A nanobody against a DUF1492 domain-containing protein

A tryptophan stands out among the arginines, lysines and leucines of a helical patch on the target, a DUF1492 domain-containing protein from Phascolarctobacterium faecium. All structures and outcomes described here came from computer prediction, with nothing measured at the bench.

Target sequence: MTIEEIKAKLKRYRFIAGEISDLLDERERLRSLAEKIIPSLSFAPVHGANTDKMAPVIANLIEVERYIEKRSKELLRARVEAEQLIDRLSDERHRAVLKSYYFSRRNWQDVADALHYDKRSVLRFHGWALLEMVKMS

Starting nanobody: EVQLQESGGGLVQAGGSLRLSCAASGRTSSIDDMGWFRQAPGKEREFVAEISVDDGKTYYADSVKGRFTISRDNAKNTVYLQMNSLKPEDTAVYYCAAMDFSGDFEIYWGQGTQVTVSS

Computed backbone of the complex, before any changes:
């Protein structure tokens, strides 16, 4: 595998996790809309009043829930693939840097702070880990 | 985008010294570290020495500590490897490397220079 192919596999988890976070936010927005419509149905005859507003909200909720389930399965696969690469590394520091960065939303400074390394050491460990993965593949 | 040219290799007797040079050209402003790797016949390429462009901090493989010194000429974009007390096991092709830590890491390699240490 090339360095670029390895980077792509490692980044896939972060990308999918971001998409799921966005879908979860949209689900909460749609639930809030549905909660506002439900009280209105309680106060008046149901026929014609709010049924037109509820149908699009329910349809969108179903679609968002379906996509969350699909992307969640893909997230698990992306994590397993990335862990298989990372766990082959012999150096614990290299493994820690990769896991701390690629399985989170942290930037490199946050990784350095969390692991108690300076930023330059973290970036160096990252580069070395990628080079070792090229040799193993 | 980054081109590296090594020089200074050759044949030397055990206990002798050599100095390798590597000149970087092209888009060198993004380079964070420069260094040396080596590859002996039938072996994988291994780290030898590395120097930070910004602060001059150095790193060495355990096998060369105390014998090899990496240095850099800031004005010339040139890195040097002073190799003292050479041993037959130091025989390898020596590759200059330039490392860019920005973004997602990039590495650029020279073509290599042969070092042969006879007993």
């Amino acid at each position: 595998m090339t360095i670029e192919e390895i980077k792509a596999k490692l980044k896939r988890y972060r990308f999918i996790a971001g998409e799921i976070s966005d879908l979860l936010d949209e689900r909460e927005r749609l639930r809030s809309l549905a909660e506002k419509i439900i009280p209105s149905l309680s106060f008046a005859p149901v026929h014609g009043a709010n049924t037109d507003k509820m149908a699009p909200v329910i349809a969108n909720l179903i679609e968002v829930e379906r996509y969350i389930e699909k992307r969640s399965k893909e997230l698990l696969r992306a994590r397993v693939e990335a862990e298989q690469l990372i766990d082959r590394l012999s150096d614990e520091r290299h493994r820690a840097v990769l896991k701390s960065y690629y399985f989170s939303r942290r930037n490199w400074q946050d990784v350095a702070d969390a692991l108690h390394y300076d930023k330059r050491s973290v970036l160096r460990f990252h580069g070395w880990a990628l080079l070792e993965m090229v040799k193993m593949s | 985008e980054v081109q590296l040219q090594e020089s200074g290799g050759g044949l030397v007797q055990a206990g002798g010294s050599l100095r390798l040079s590597c000149a970087a050209s092209g888009r060198t402003s993004s380079i964070d570290d420069m260094g040396w790797f080596r590859q002996a016949p039938g072996k994988e390429r291994e780290f030898v020495a590395e120097i930070s462009v910004d602060d001059g901090k150095t790193y060495y493989a355990d096998s060369v500590k105390g014998r090899f010194t990496i240095s850099r000429d800031n004005a010339k974009n040139t890195v040097y490897l002073q190799m003292n007390s050479l041993k037959p096991e130091d025989t390898a092709v020596y590759y200059c490397a330039a490392m860019d830590f920005s973004g997602d890491f990039e590495i650029y390699w020279g073509q290599g220079t042969q070092v042969t240490v006879s007993s």

Residues were numbered sequentially along each chain, without an antibody numbering scheme. In the starting model, the binder's CDR1 and CDR2 loops met the target's R120 and R124, while CDR3 reached across its I3, K7, K11 and the stretch from L123 to L131. Each mutant was made from the best design so far, called the parent, and compared with it.

1. The first swap was F to Y at position 101 in CDR3, where the phenylalanine had rested against the target's L123 and R124. Predicted affinity rose, and this mutant became the parent. Y101 kept the same neighbours, so the contacts did not explain the gain. Plausibly the ring preserved the fit against the leucine, while the hydroxyl suited the polar surroundings of the arginine.

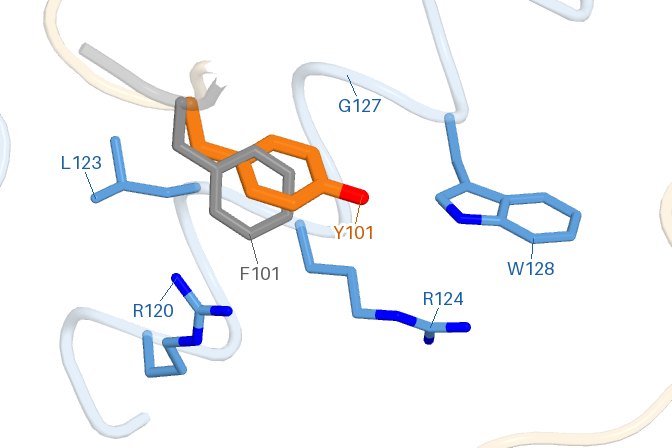
F to Y at position 101 near L123 and R124, with the old side chain gray, the new one orange and target residues blue. The close-ups each come from a single predicted structure, whose polar contacts are dashed; the text counts only contacts that most of the models share.

2. This mutant combined S to G at position 52, Y to I at 101, G to K at 103 and F to Y at 105. On the target, R120 had hydrogen-bonded with S52 and W108 with the G103 backbone, while L123 and R124 had met Y101. F105 had covered the target's G127, L130 and L131, its backbone bonding to K7. The mutant was predicted to bind far worse and could not be placed reliably. Adding lysine near a positively charged surface may have hurt, but no swap could be singled out.

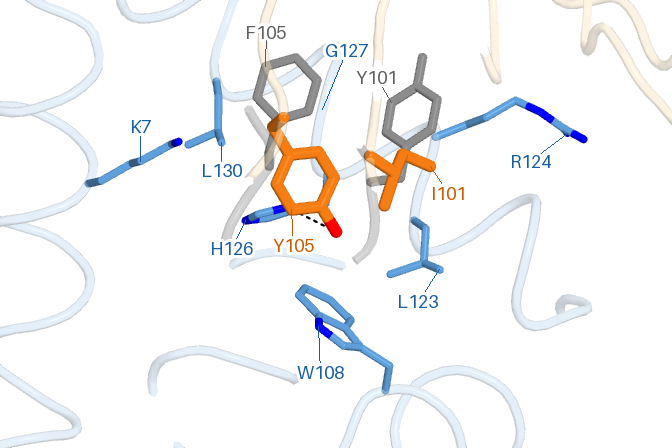
F to Y at position 105 and Y to I at 101, with target residues including K7, L123, R124 and L130.

3. Next came I to L at position 107, a CDR3 residue that had leaned on the target's L131. Predicted affinity fell sharply. L107 still touched L131 and also reached the target's I3, but the binder's D33 lost its salt bridge to R120. Moving the side chain's branch point may have shifted the loop and the binder's seating, despite the added hydrophobic contact.

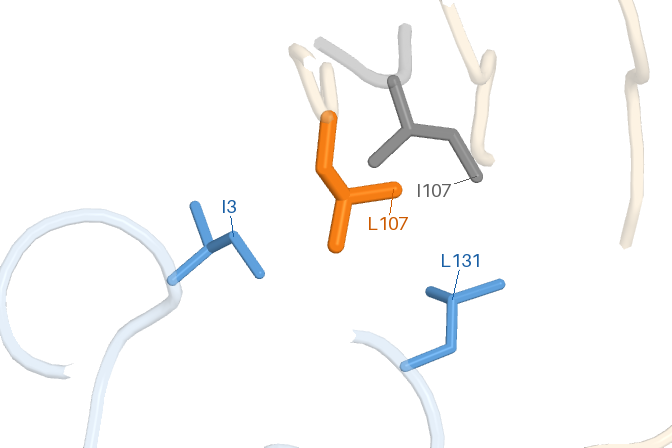
I to L at position 107 beside the target's I3 and L131.

4. The swaps were S to E at position 52, G to W at 103, F to L at 105 and E to W at 106. S52, G103 and F105 had held the contacts described for mutant 2, and E106 had formed a salt bridge with the target's K7 while sitting near its like-charged E4. This mutant came out far behind in the prediction, with no dependable binding geometry. Bulky tryptophans might have crowded CDR3, although the lost ring at 105 was another candidate.

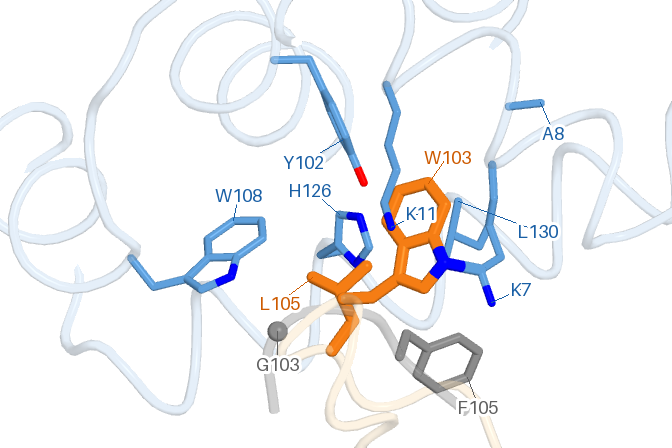
F to L at position 105 and G to W at 103, with target residues including K7, K11, W108 and L130.

5. Here D to E at position 33 accompanied S to N at 52, D to S at 100 and Y to G at 101. D33 and S52 had both engaged the target's R120, Y101 had lain against L123 and R124, and D100 had no regular partner. Together the swaps were predicted to destabilize the complex greatly, and the binder's position became uncertain. Glycine removed the whole ring at 101, a plausible cost that could not be separated from the others.

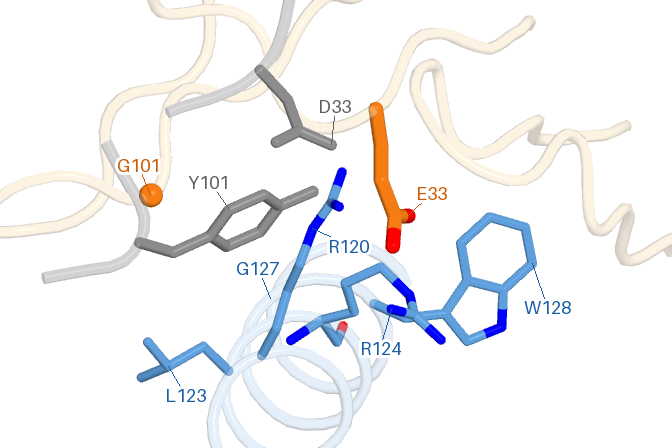
Y to G at position 101 and D to E at 33, near the target's R120, L123 and R124.

6. This mutant carried D to E at position 33, M to N at 34, D to S at 54 and F to P at 105. D33 had paired with the target's R120 and F105 had occupied the patch around G127, whereas M34 and D54 had made no lasting target contact. Predicted affinity was much lower, and no trustworthy complex emerged. Proline lacks an aromatic face and restricts the backbone, and position 34 normally points into a nanobody's core, so either fit or folding might have suffered.

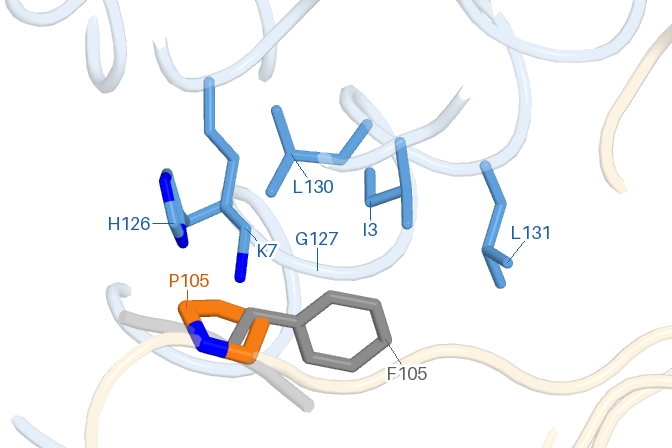
F to P at position 105, with target residues including K7, G127, L130 and L131.

7. The lone swap was M to F at position 99, a CDR3 residue with no consistent target contact. The mutant was predicted to bind much worse. F99 also stayed clear of the target, but the binder's G103 lost its backbone hydrogen bond to W108. The ring may have reshaped the loop in this parent, though the contacts alone did not establish why the drop was so large.

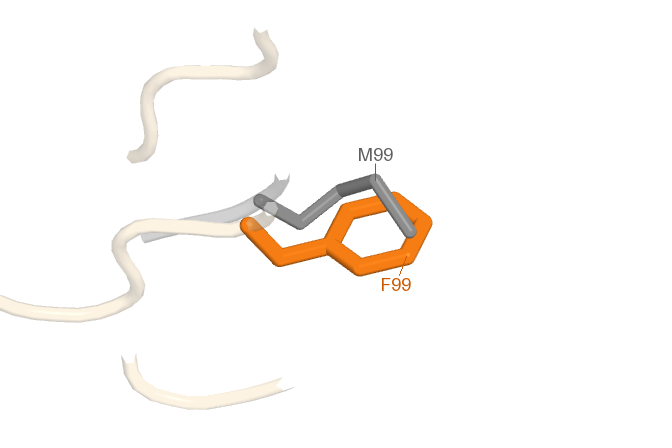
M to F at position 99, with no target residue close enough to be drawn.

8. In CDR1, D to T at position 33 replaced the aspartate that had formed a salt bridge with the target's R120. Predicted affinity was about the same, and the parent was kept. T33 made no stable contact, but the binder's D55 took up a salt bridge with R120, and Y101 gained a hydrogen bond to the target's W128. These probably compensated, suggesting that R120 could accept an acidic partner from either loop.

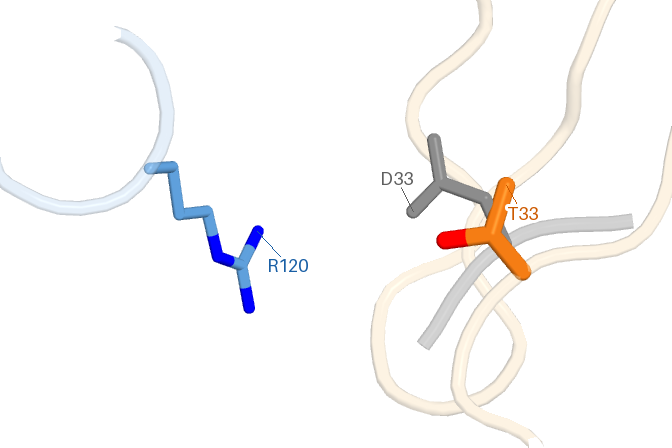
D to T at position 33 beside the target's R120.

9. The next swap, Y to L at position 59, changed a CDR2 tyrosine that had lain along the target's R124. It was predicted to destabilize the complex severely. L59 held no persistent target contact. An aromatic ring offers a broad, flat surface to an arginine, which the shorter, branched leucine probably could not supply.

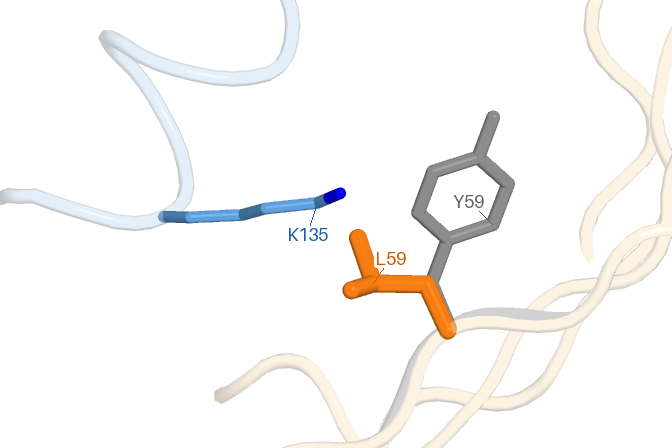
Y to L at position 59, with the old binder laid onto the new pose and the target's K135 drawn.

10. This mutant joined D to P at position 33, E to R at 50, S to W at 52 and I to R at 107. D33 and S52 had held the target's R120, E50 had formed a salt bridge with R124, and I107 had touched L131. Predicted affinity dropped steeply, and the model found no convincing arrangement. Charge was a likely contributor, since acids facing the target's arginines were removed and new arginines added, but no swap was tested alone.

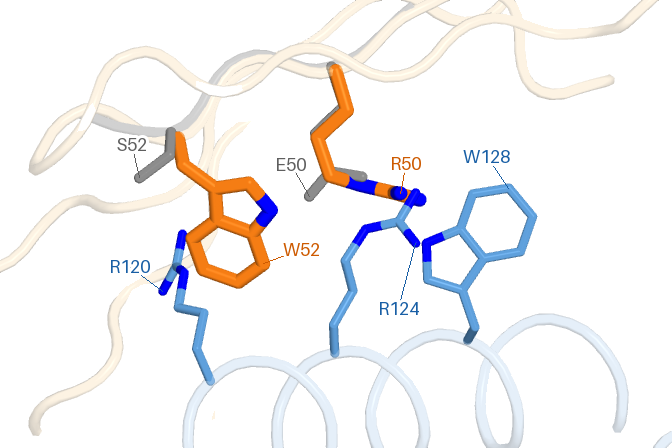
S to W at position 52 and E to R at 50, laid onto the parent's pose near the target's R120, R124 and W128.

11. F to Q at position 105 was tried by itself. The phenylalanine had covered the target's G127, L130 and L131, with its backbone hydrogen-bonded to K7. The mutant fell far behind in the prediction and had no reliable placement. Because glycine has no side chain, G127 probably left room on the helix for a flat ring among the leucines, a space that polar, flexible glutamine would fill poorly.

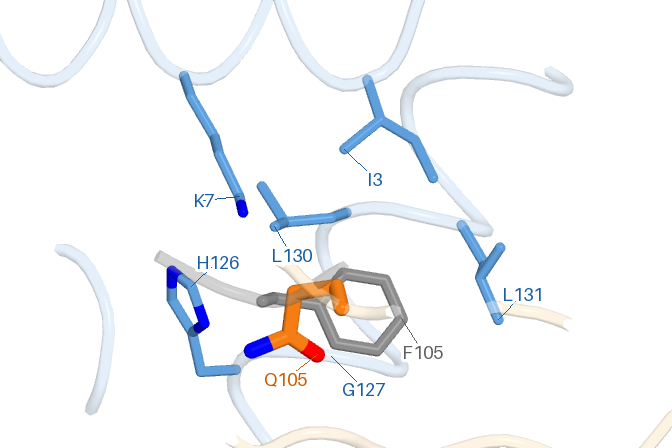
F to Q at position 105, facing target residues including G127, L130 and L131.

12. The swaps all lay in CDR3: Y to V at position 101, G to E at 103, F to L at 105 and I to W at 107. The old side chains had spanned the target's helix from L123 to L131, and the G103 backbone had bonded to W108. Predicted affinity was far lower, with the binding mode unresolved. Although 101, 105 and 107 remained hydrophobic, their shapes changed, which may have spoiled the fit. The glutamate could also have contributed.

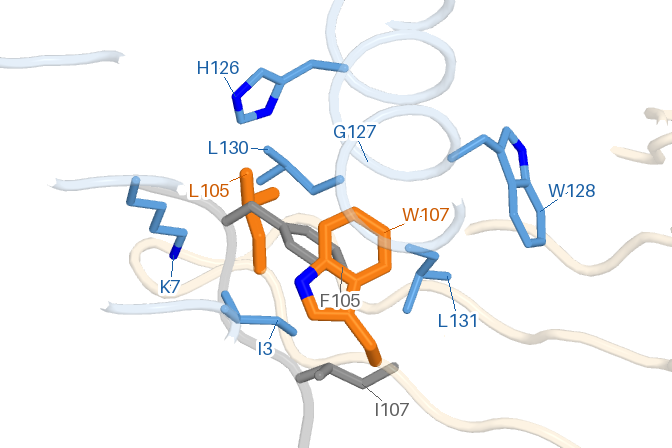
F to L at position 105 and I to W at 107, with target residues including I3, G127, W128 and L131.

13. This mutant combined S to A at position 52, M to F at 99, D to N at 100 and S to T at 102. Only S52 had made a regular target contact, its hydrogen bond to R120. The mutant was predicted to bind better and became the parent. A52 only grazed R120, T102 brushed L123, and F99 and N100 had no steady partners. The binder's framework F37 now met the target's W128, and F105 reached I3, perhaps reflecting a closer hydrophobic fit. No swap could be credited alone. F99 was present and the G103 bond to W108 was lost, just as in mutant 7, so their effects evidently depended on the surrounding sequence.

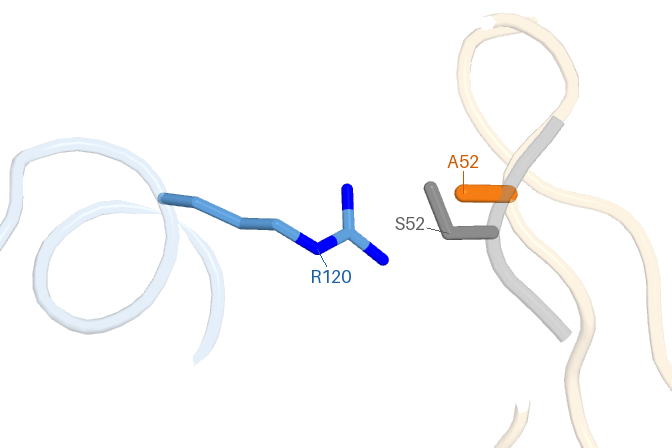
S to A at position 52 beside the target's R120.

14. The next swap was Y to N at position 59. In the new parent, this tyrosine had lain against the target's R120 and R124 and hydrogen-bonded to R120. Predicted affinity fell a long way. N59 scarcely reached R124, and a new contact between the binder's D104 and the target's K7 did not make up for it. Since nonpolar leucine and polar asparagine both fared poorly, the ring's size and shape probably mattered.

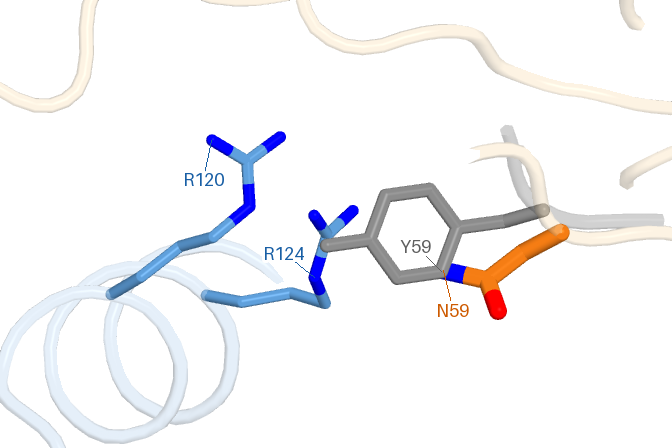
Y to N at position 59 near the target's R120 and R124.

15. Here Y to D at position 101 came with D to I at 104, F to Y at 105 and I to L at 107. D104 had formed a salt bridge with the target's K11 and a backbone hydrogen bond with K7, while the others had covered the surface from L123 to L131. The mutant was predicted to bind far worse and could not be docked with confidence. The leucine had already been costly alone in the earlier parent, and losing the ring at 101 or the charge at 104 may have added to that.

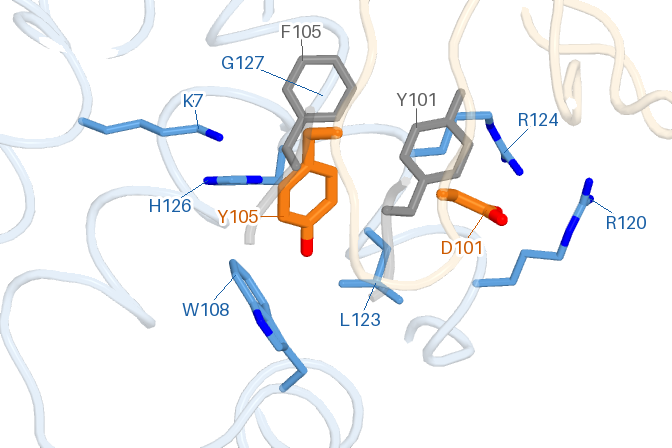
F to Y at position 105 and Y to D at 101, with target residues including K7, L123, R124 and G127.

16. The swaps were E to D at position 50, Y to W at 59, D to A at 104 and I to V at 107. On the target, E50 had paired with R124, Y59 with R120 and R124, D104 with K7 and K11, and I107 with L131. This combination came out far behind in the prediction, leaving no credible pose. Alanine could not keep the salt bridge to K11, and even the conservative swaps changed side-chain reach, but their separate effects remained unknown.

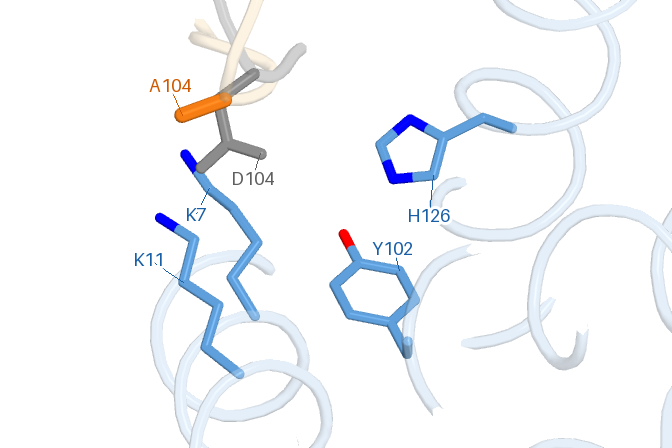
D to A at position 104, with target residues including K7 and K11.

The best design overall was mutant 13, which carried Y101 from the first mutant together with A52, F99, N100 and T102. It was predicted to bind far better than the starting nanobody, and its modelled interface was moderately confident.

Final nanobody: EVQLQESGGGLVQAGGSLRLSCAASGRTSSIDDMGWFRQAPGKEREFVAEIAVDDGKTYYADSVKGRFTISRDNAKNTVYLQMNSLKPEDTAVYYCAAFNYTGDFEIYWGQGTQVTVSS

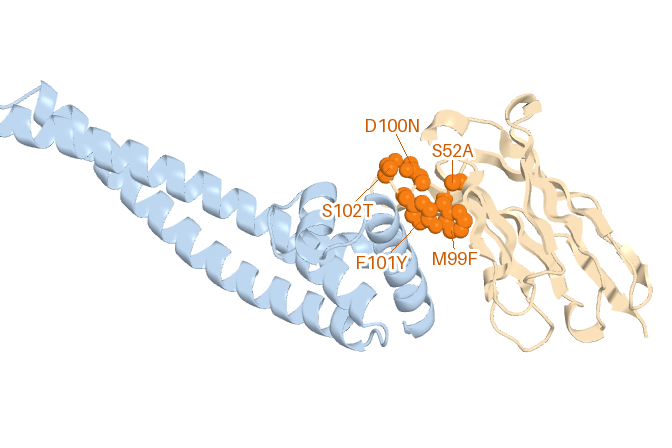
The whole final complex, with the target pale blue, the binder pale orange and side chains that differ from the start as orange spheres.

The predictions favored a binder that set aromatic rings along the target's helix: F105 over G127 and its neighbouring leucines, Y101 against L123 and R124, and Y59 against R120 and R124. Isoleucine suited position 107 beside L131. Framework F37 and F47 met W128 in the final model, though neither was varied.

Around these rings, the favored design answered positive charges with acids: D33 for the target's R120, E50 for R124 and D104 for K11, with the backbones of 104 and 105 bonding to K7. D33 was replaceable when D55 took over, and the other acids were changed only in combinations. The predictions argued most directly against leucine or asparagine at 59, glutamine at 105, leucine at 107, and phenylalanine at 99 without its accompanying swaps. More tentatively, they discouraged adding positive charge or replacing several contacting residues at once.